Interviewer: The target is a Cse2-family CRISPR-associated protein from Halomonas: MSEKPEADSSQERLIVGEQELKSLAALSLDEAVAVRRWWQRLALSPVELKQLTPQPGLPRGVRAALRRCDALDAVLLTQAFRELWHTLPSTTVESSFVDARLEQWSCIALVLAELRAETPGKALAARLGQQASTGKPIMSELRFQQILTCRTPEELVQRLRRALALAGRSEMSAVRLADVIALWWREHRGSLSARPTHRFGFILANDYFGAAAGYRHDDT

The starting nanobody, numbered sequentially, is: QVQLVESGGGSVQPGESLRLSCQASGRLSDIDEVAWYRQAPGKQRELVARITDEDRSFYGDSAWGRFTISRDNTRNTVYLQMTSLNVEDTAVYYCNGVTLDDEDLYELLRYWGRGTQVTVSS

A model of the two together, with the target as the first chain:
Amino acid sequence: MSEKPEADSSQERLIVGEQELKSLAALSLDEAVAVRRWWQRLALSPVELKQLTPQPGLPRGVRAALRRCDALDAVLLTQAFRELWHTLPSTTVESSFVDARLEQWSCIALVLAELRAETPGKALAARLGQQASTGKPIMSELRFQQILTCRTPEELVQRLRRALALAGRSEMSAVRLADVIALWWREHRGSLSARPTHRFGFILANDYFGAAAGYRHDDT
Amino acid sequence: QVQLVESGGGSVQPGESLRLSCQASGRLSDIDEVAWYRQAPGKQRELVARITDEDRSFYGDSAWGRFTISRDNTRNTVYLQMTSLNVEDTAVYYCNGVTLDDEDLYELLRYWGRGTQVTVSS
Repeated sequence: MSEKPEADSSQERLIVGEQELKSLAALSLDEAVAVRRWWQRLALSPVELKQLTPQPGLPRGVRAALRRCDALDAVLLTQAFRELWHTLPSTTVESSFVDARLEQWSCIALVLAELRAETPGKALAARLGQQASTGKPIMSELRFQQILTCRTPEELVQRLRRALALAGRSEMSAVRLADVIALWWREHRGSLSARPTHRFGFILANDYFGAAAGYRHDDT
Repeated sequence: QVQLVESGGGSVQPGESLRLSCQASGRLSDIDEVAWYRQAPGKQRELVARITDEDRSFYGDSAWGRFTISRDNTRNTVYLQMTSLNVEDTAVYYCNGVTLDDEDLYELLRYWGRGTQVTVSS
């Protein structure tokens, strides 16, 4: 009789929401689902996870071990990464380009380990451009521009982990975060979209400055 | 239940072009992603091209610059236009569709065609 409306809870439990689906720039839908399932098992408490899926969480300490990695090679040796790799679709893990996929997904795993709570649909760069209580964006424009100019995976990991720390390791989508990292890797390997609006730099800048402009737009 | 049927495969000479079609039995607009994969003898299945219902296209390394994926929702068909074919493009080409499951919000529905053979030989 006093059952809560399950339909509203089910909509919030969509493994990939409409906004995330429409924004995918690099990940396949299969990969997006896999990385979210893995992140939920990695980061959510048992109570939180049980509200979303019958799958059990990863053992305690697994996230901490992943976060302690100082290099991508170390990530490959973690239980967290083995679980991610086994969750990814066969079209990803059985590719003839498997070495490049291992590097990309190690980078994604290491960065996503910093995220403690997510807001589905919300982009990292939009979160970074939001006005903090100080009246300034959560991440300064100068620091944000350093993300756009990363030349190595190590620089990307370092700058994204700092960005996550500044953002409180929350209030962004795990899927969208993984997606922009995957997009960076595609461009790093030389696969640049012919459409400028589909490129890493444009997508992040559009989200960041769109959020900053939103705070100022109301003055007009 | 959606079925995907590939057509347009065949034998061609190096340098020639070929257009593959993947026709959906239901509404193509209800499928979130459609992709072409290929598998050559002795090799793993690899992505050739992928297109979303927002017309965002992605290409595998071997297809970049030579192949074009497109969709036509009125014909419920996704096309793969292949140009400058070479012998390394010889493979079975599979159409793949993926969508969110409206009845189980935590799952995906996946559809694979039976494949169509493309042979490039001199």

Designer: Nothing here is measured; every structure and effect on binding is a model's prediction.

Interviewer: What does E54→A + F58→N + T99→K do to the nanobody?

Designer: The calculation favors it, making it the incumbent, our best so far. In CDR2, F58 rested against the target's A25 and A26; N58 hydrogen-bonds to the A25 backbone and touches R186. A54 gives up the target's K22, which forms a salt bridge with the binder's D32. K99 makes no lasting contact. No single mutation can take the credit.

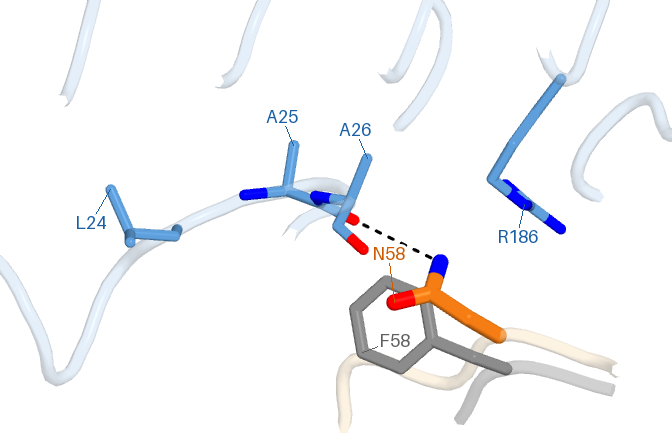
F58→N near A25, A26 and R186, with the old side chain gray, the new orange and target residues blue. In every panel, a dashed line is a polar contact in that particular model; a bond that most other predictions lack is treated as absent in the text.

Interviewer: And D32→Q, in CDR1?

Designer: It is predicted to be strongly deleterious. Neutral glutamine loses the salt bridge to the target's K22 and lies against E18 as the pose shifts. That charge pair probably helps position the binder.

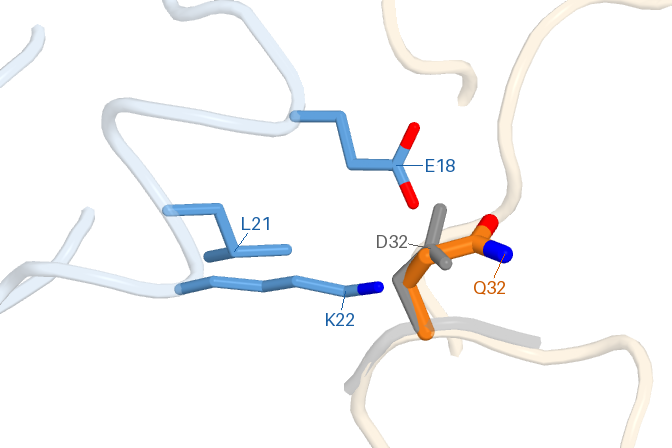
D32→Q near the target's E18, L21 and K22, with the old binder overlaid on the new pose.

Interviewer: How about E33→D + D55→E + L100→V?

Designer: Heavily disfavored, with no reliable placement of the binder. E33 had hydrogen-bonded to the target's L29 backbone, D55 paired with R195, and L100 in CDR3 nestled among E18, L21, K22 and L29. Each mutation preserves chemistry but changes reach, which may matter at any of the three.

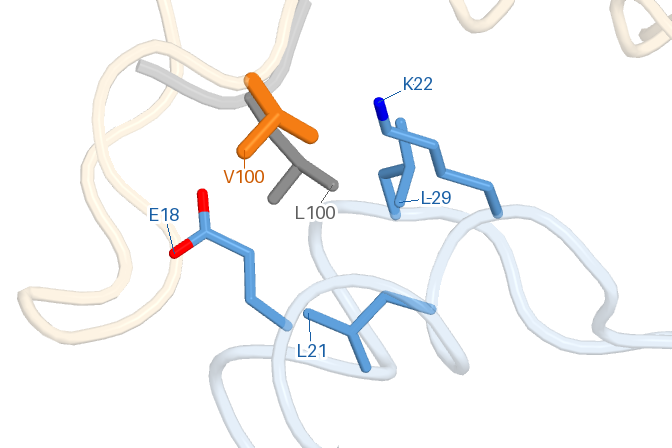
L100→V overlaid on the earlier pose, beside the target's E18, L21, K22 and L29.

Interviewer: What comes of D53→S?

Designer: It is predicted to be beneficial and joins the incumbent. Neither side chain at this CDR2 position steadily touches the target, so contacts don't explain the gain.

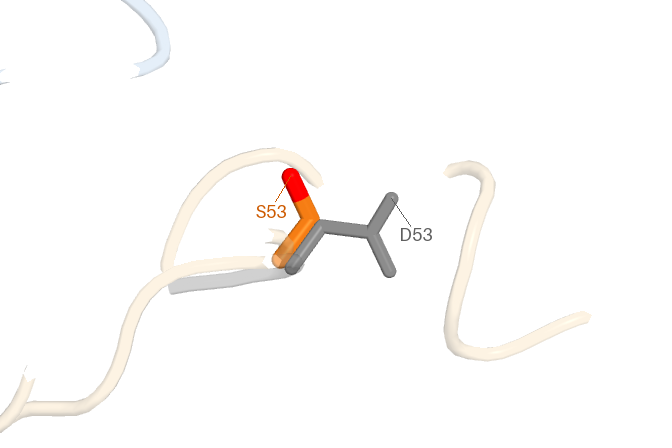
D53→S, with no target residue near enough to draw.

Interviewer: How does N58→Y + L105→I + Y106→L fare?

Designer: The calculation disfavors it. Y58 still touches the target's A26 and R186 but lacks the A25 backbone bond, a possible cost. In CDR3, I105 keeps leucine's contacts with the target's L14 and E18, while position 106 trades R36 for V33 and R37.

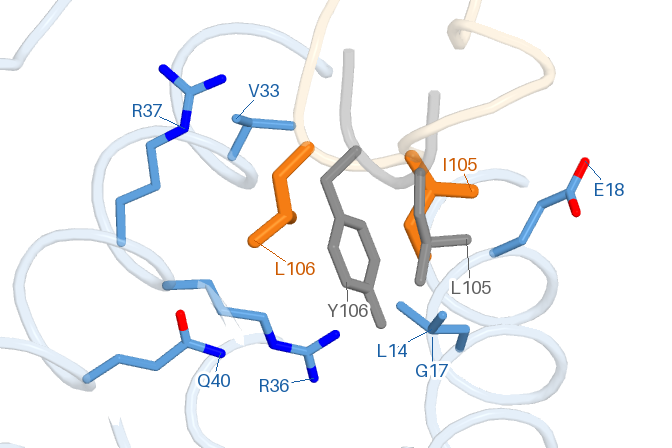
Y106→L and L105→I near the target's L14, E18, V33, R36 and R37.

Interviewer: What about R50→F + Y59→D + L100→Q?

Designer: That design is predicted to be markedly deleterious. Phenylalanine cannot make R50's hydrogen bonds to the target's A26 and L27 backbone. Position 59 exchanges a backbone bond to the target's R186 for a salt bridge, and polar Q100 leaves leucine's site for the I15 and V16 backbone. The pose moves and the binder's D32 loses K22, so the new polar contacts seem poor compensation.

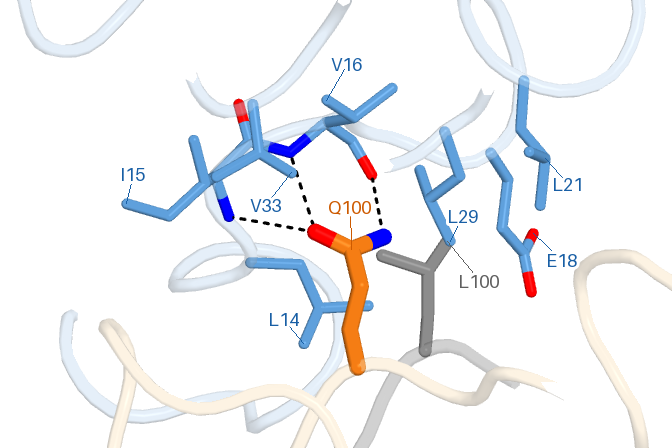
L100→Q near the target's I15, V16, L21 and L29.

Interviewer: And L100→I by itself?

Designer: It is predicted to be neutral, so the incumbent keeps leucine. Isoleucine drops the target's E18 but retains L21, K22 and L29, suggesting that either hydrophobic shape fits.

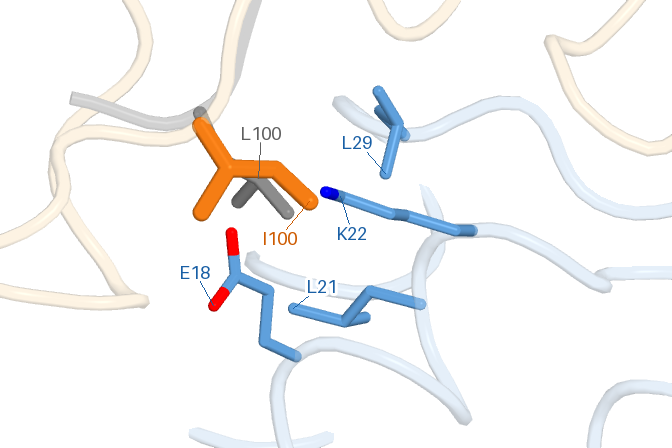
L100→I among the target's E18, L21, K22 and L29.

Interviewer: What happens with R50→I?

Designer: The calculation strongly disfavors it. Isoleucine only grazes the target's S28, both backbone bonds vanish, and the pose shifts. Arginine's reach and hydrogen bonding apparently outweigh its closeness to the target's positive R186.

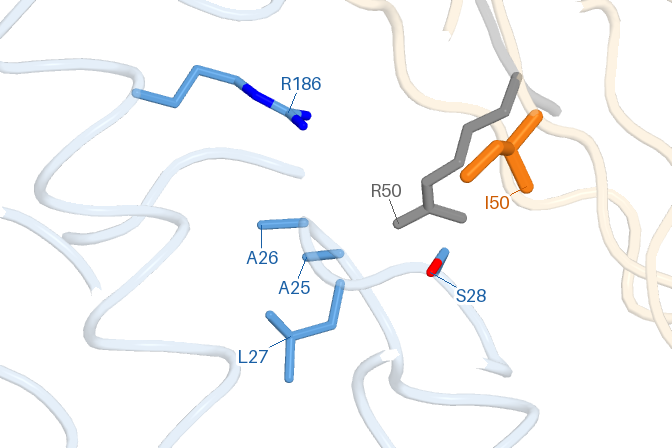
R50→I beside the target's A26, L27, S28 and R186.

Interviewer: Where does T52→N + R56→F + R110→H land?

Designer: It is predicted to be highly beneficial, and all three mutations enter the incumbent. R56 touched only the target's H198; F56 spreads across S23, L24, A25, H198 and I203. N52 bonds to the target's L24 backbone, which threonine merely brushed, and the binder's S53 now bonds to the K22 backbone. H110 replaces a salt bridge to the target's D30 with a hydrogen bond. A snugger CDR2 plausibly explains the gain, though no mutation is isolated.

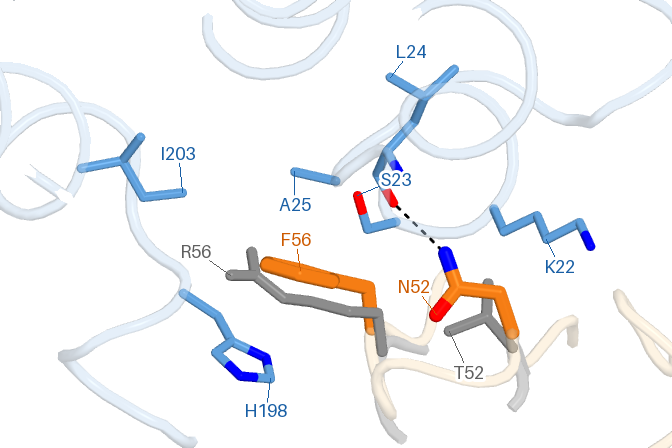
R56→F and T52→N near the target's S23, L24, A25, H198 and I203.

Interviewer: What of S53→W + L105→V + L108→N?

Designer: Sharply disfavored, and the model finds no dependable pose. Tryptophan may crowd the spot where serine met the target's K22 backbone. Valine shortens the side chain touching E18, and asparagine puts a polar group where leucine covered the target's L29, D30 and V33. Any could be responsible.

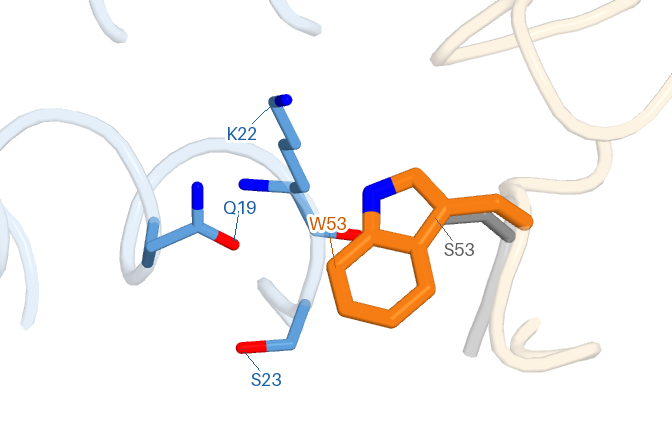
S53→W overlaid on the earlier pose, near the target's Q19, K22 and S23.

Interviewer: And D101→G + L105→F + L108→I?

Designer: The predicted effect is neutral, and the incumbent stays. Positions 101 and 105 lose touch with the target's E18, while I108 keeps D30 and V33 but not L29. Those contacts may be dispensable, or offset by new bonds from the binder's S57 and N58 to R186.

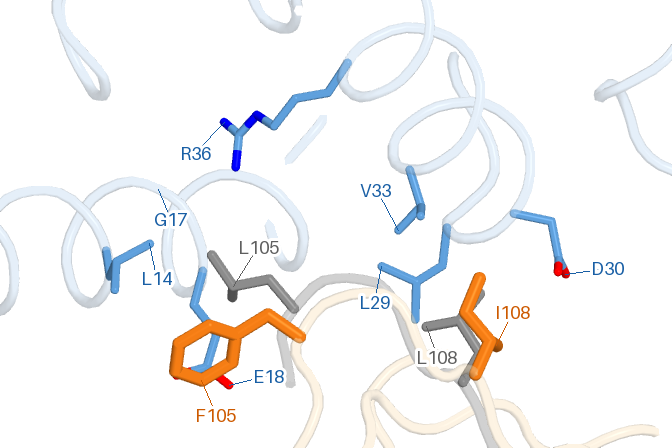
L105→F and L108→I near the target's E18, L29, D30 and V33.

Interviewer: How is E33→H + N58→Q + L100→K judged?

Designer: It is predicted to be severely deleterious, with the binder docking differently. H33 lacks glutamate's bond to the target's L29 backbone. Q58 leaves A25 for L14 and I15, and K100 abandons L21 for the A26 backbone, near the like-charged R186. Disturbing several anchors together probably undoes the original fit.

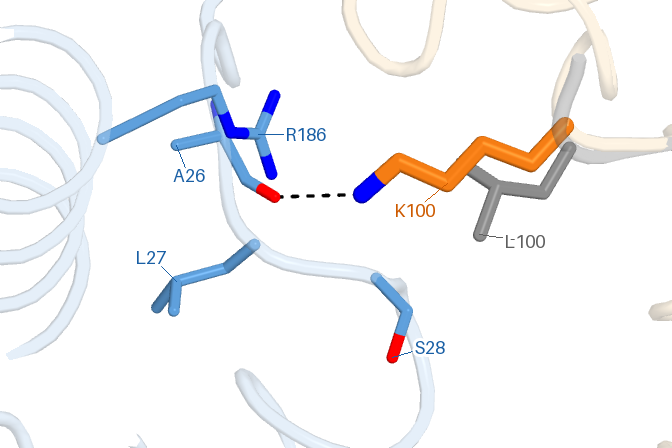
L100→K near the target's A26 and R186, with the old binder overlaid on the new pose.

Interviewer: What about L100→I + D101→A + Y106→F?

Designer: The calculation sees little difference, so none is kept. I100 again meets the target's L21, K22 and L29, and A101 sheds a faint contact with E18. F106 loses tyrosine's hydrogen bond to the target's Q40 but lies along V33, R36 and R37, so the hydroxyl appears optional.

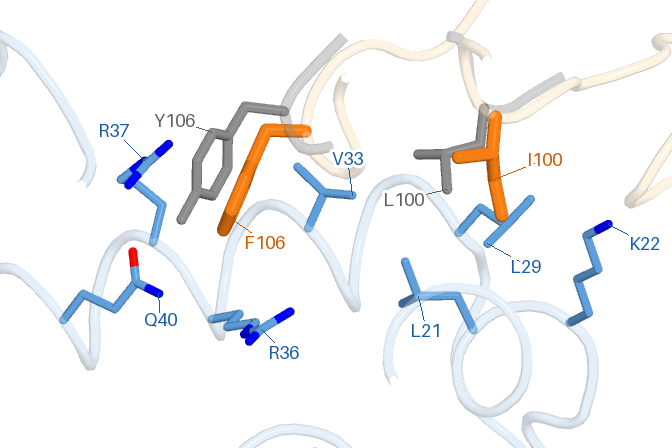
Y106→F and L100→I near the target's L21, L29, V33, R37 and Q40.

Interviewer: And R50→S + E107→Y + H110→K?

Designer: This one is disfavored. Short S50 loses the target's A26 and S28, and the binder's N58 loses its A25 bond. Y107 drops a marginal contact with the target's R37, while K110 forms a salt bridge with D30. Losing R50 is the likeliest cause, given its other replacements.

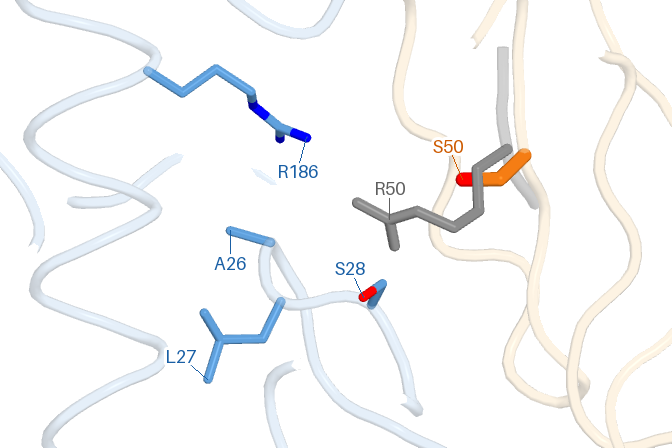
R50→S near the target's A26, L27, S28 and R186.

Interviewer: Which design comes out on top?

Designer: The incumbent carrying T52→N + D53→S + E54→A + R56→F + F58→N + T99→K + R110→H. The calculation greatly favors it over the start and is confident of its interface.

Its sequence is: QVQLVESGGGSVQPGESLRLSCQASGRLSDIDEVAWYRQAPGKQRELVARINSADFSNYGDSAWGRFTISRDNTRNTVYLQMTSLNVEDTAVYYCNGVKLDDEDLYELLHYWGRGTQVTVSS

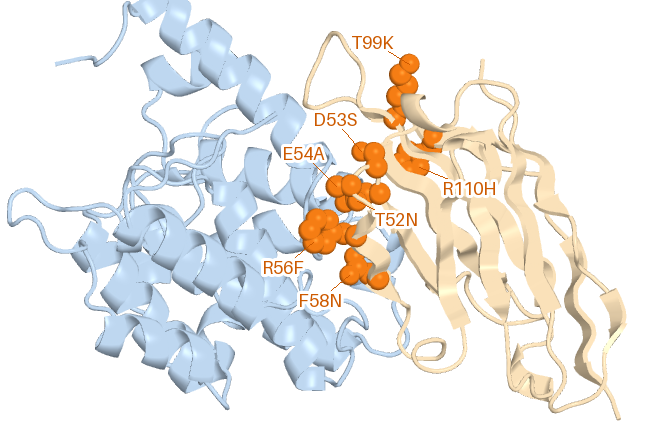
The final complex, with the target pale blue, the binder pale orange and mutated side chains as orange spheres.

Interviewer: So what does this target want from a binder?

Designer: The predictions favor hydrogen bonds to its backbone from K22 to L29, supplied by the binder's E33, R50, N52, S53 and N58, together with an acid at 32 facing the target's K22. The support is clearest for D32 and R50, each also changed alone.

Around these, the favored design places an aromatic at 56 against the target's H198 and I203, leucine at 100 against L21, hydrophobic side chains at 106 and 108 over V33, and a polar partner for D30 at 110. Isoleucine at 100 or 108 and phenylalanine at 106 appear tolerated.

The predictions argue against neutralizing D32 or replacing R50. Less certainly, since these mutations came in groups, they discourage changing E33, enlarging S53 or N58, and putting polar side chains at 100 or 108.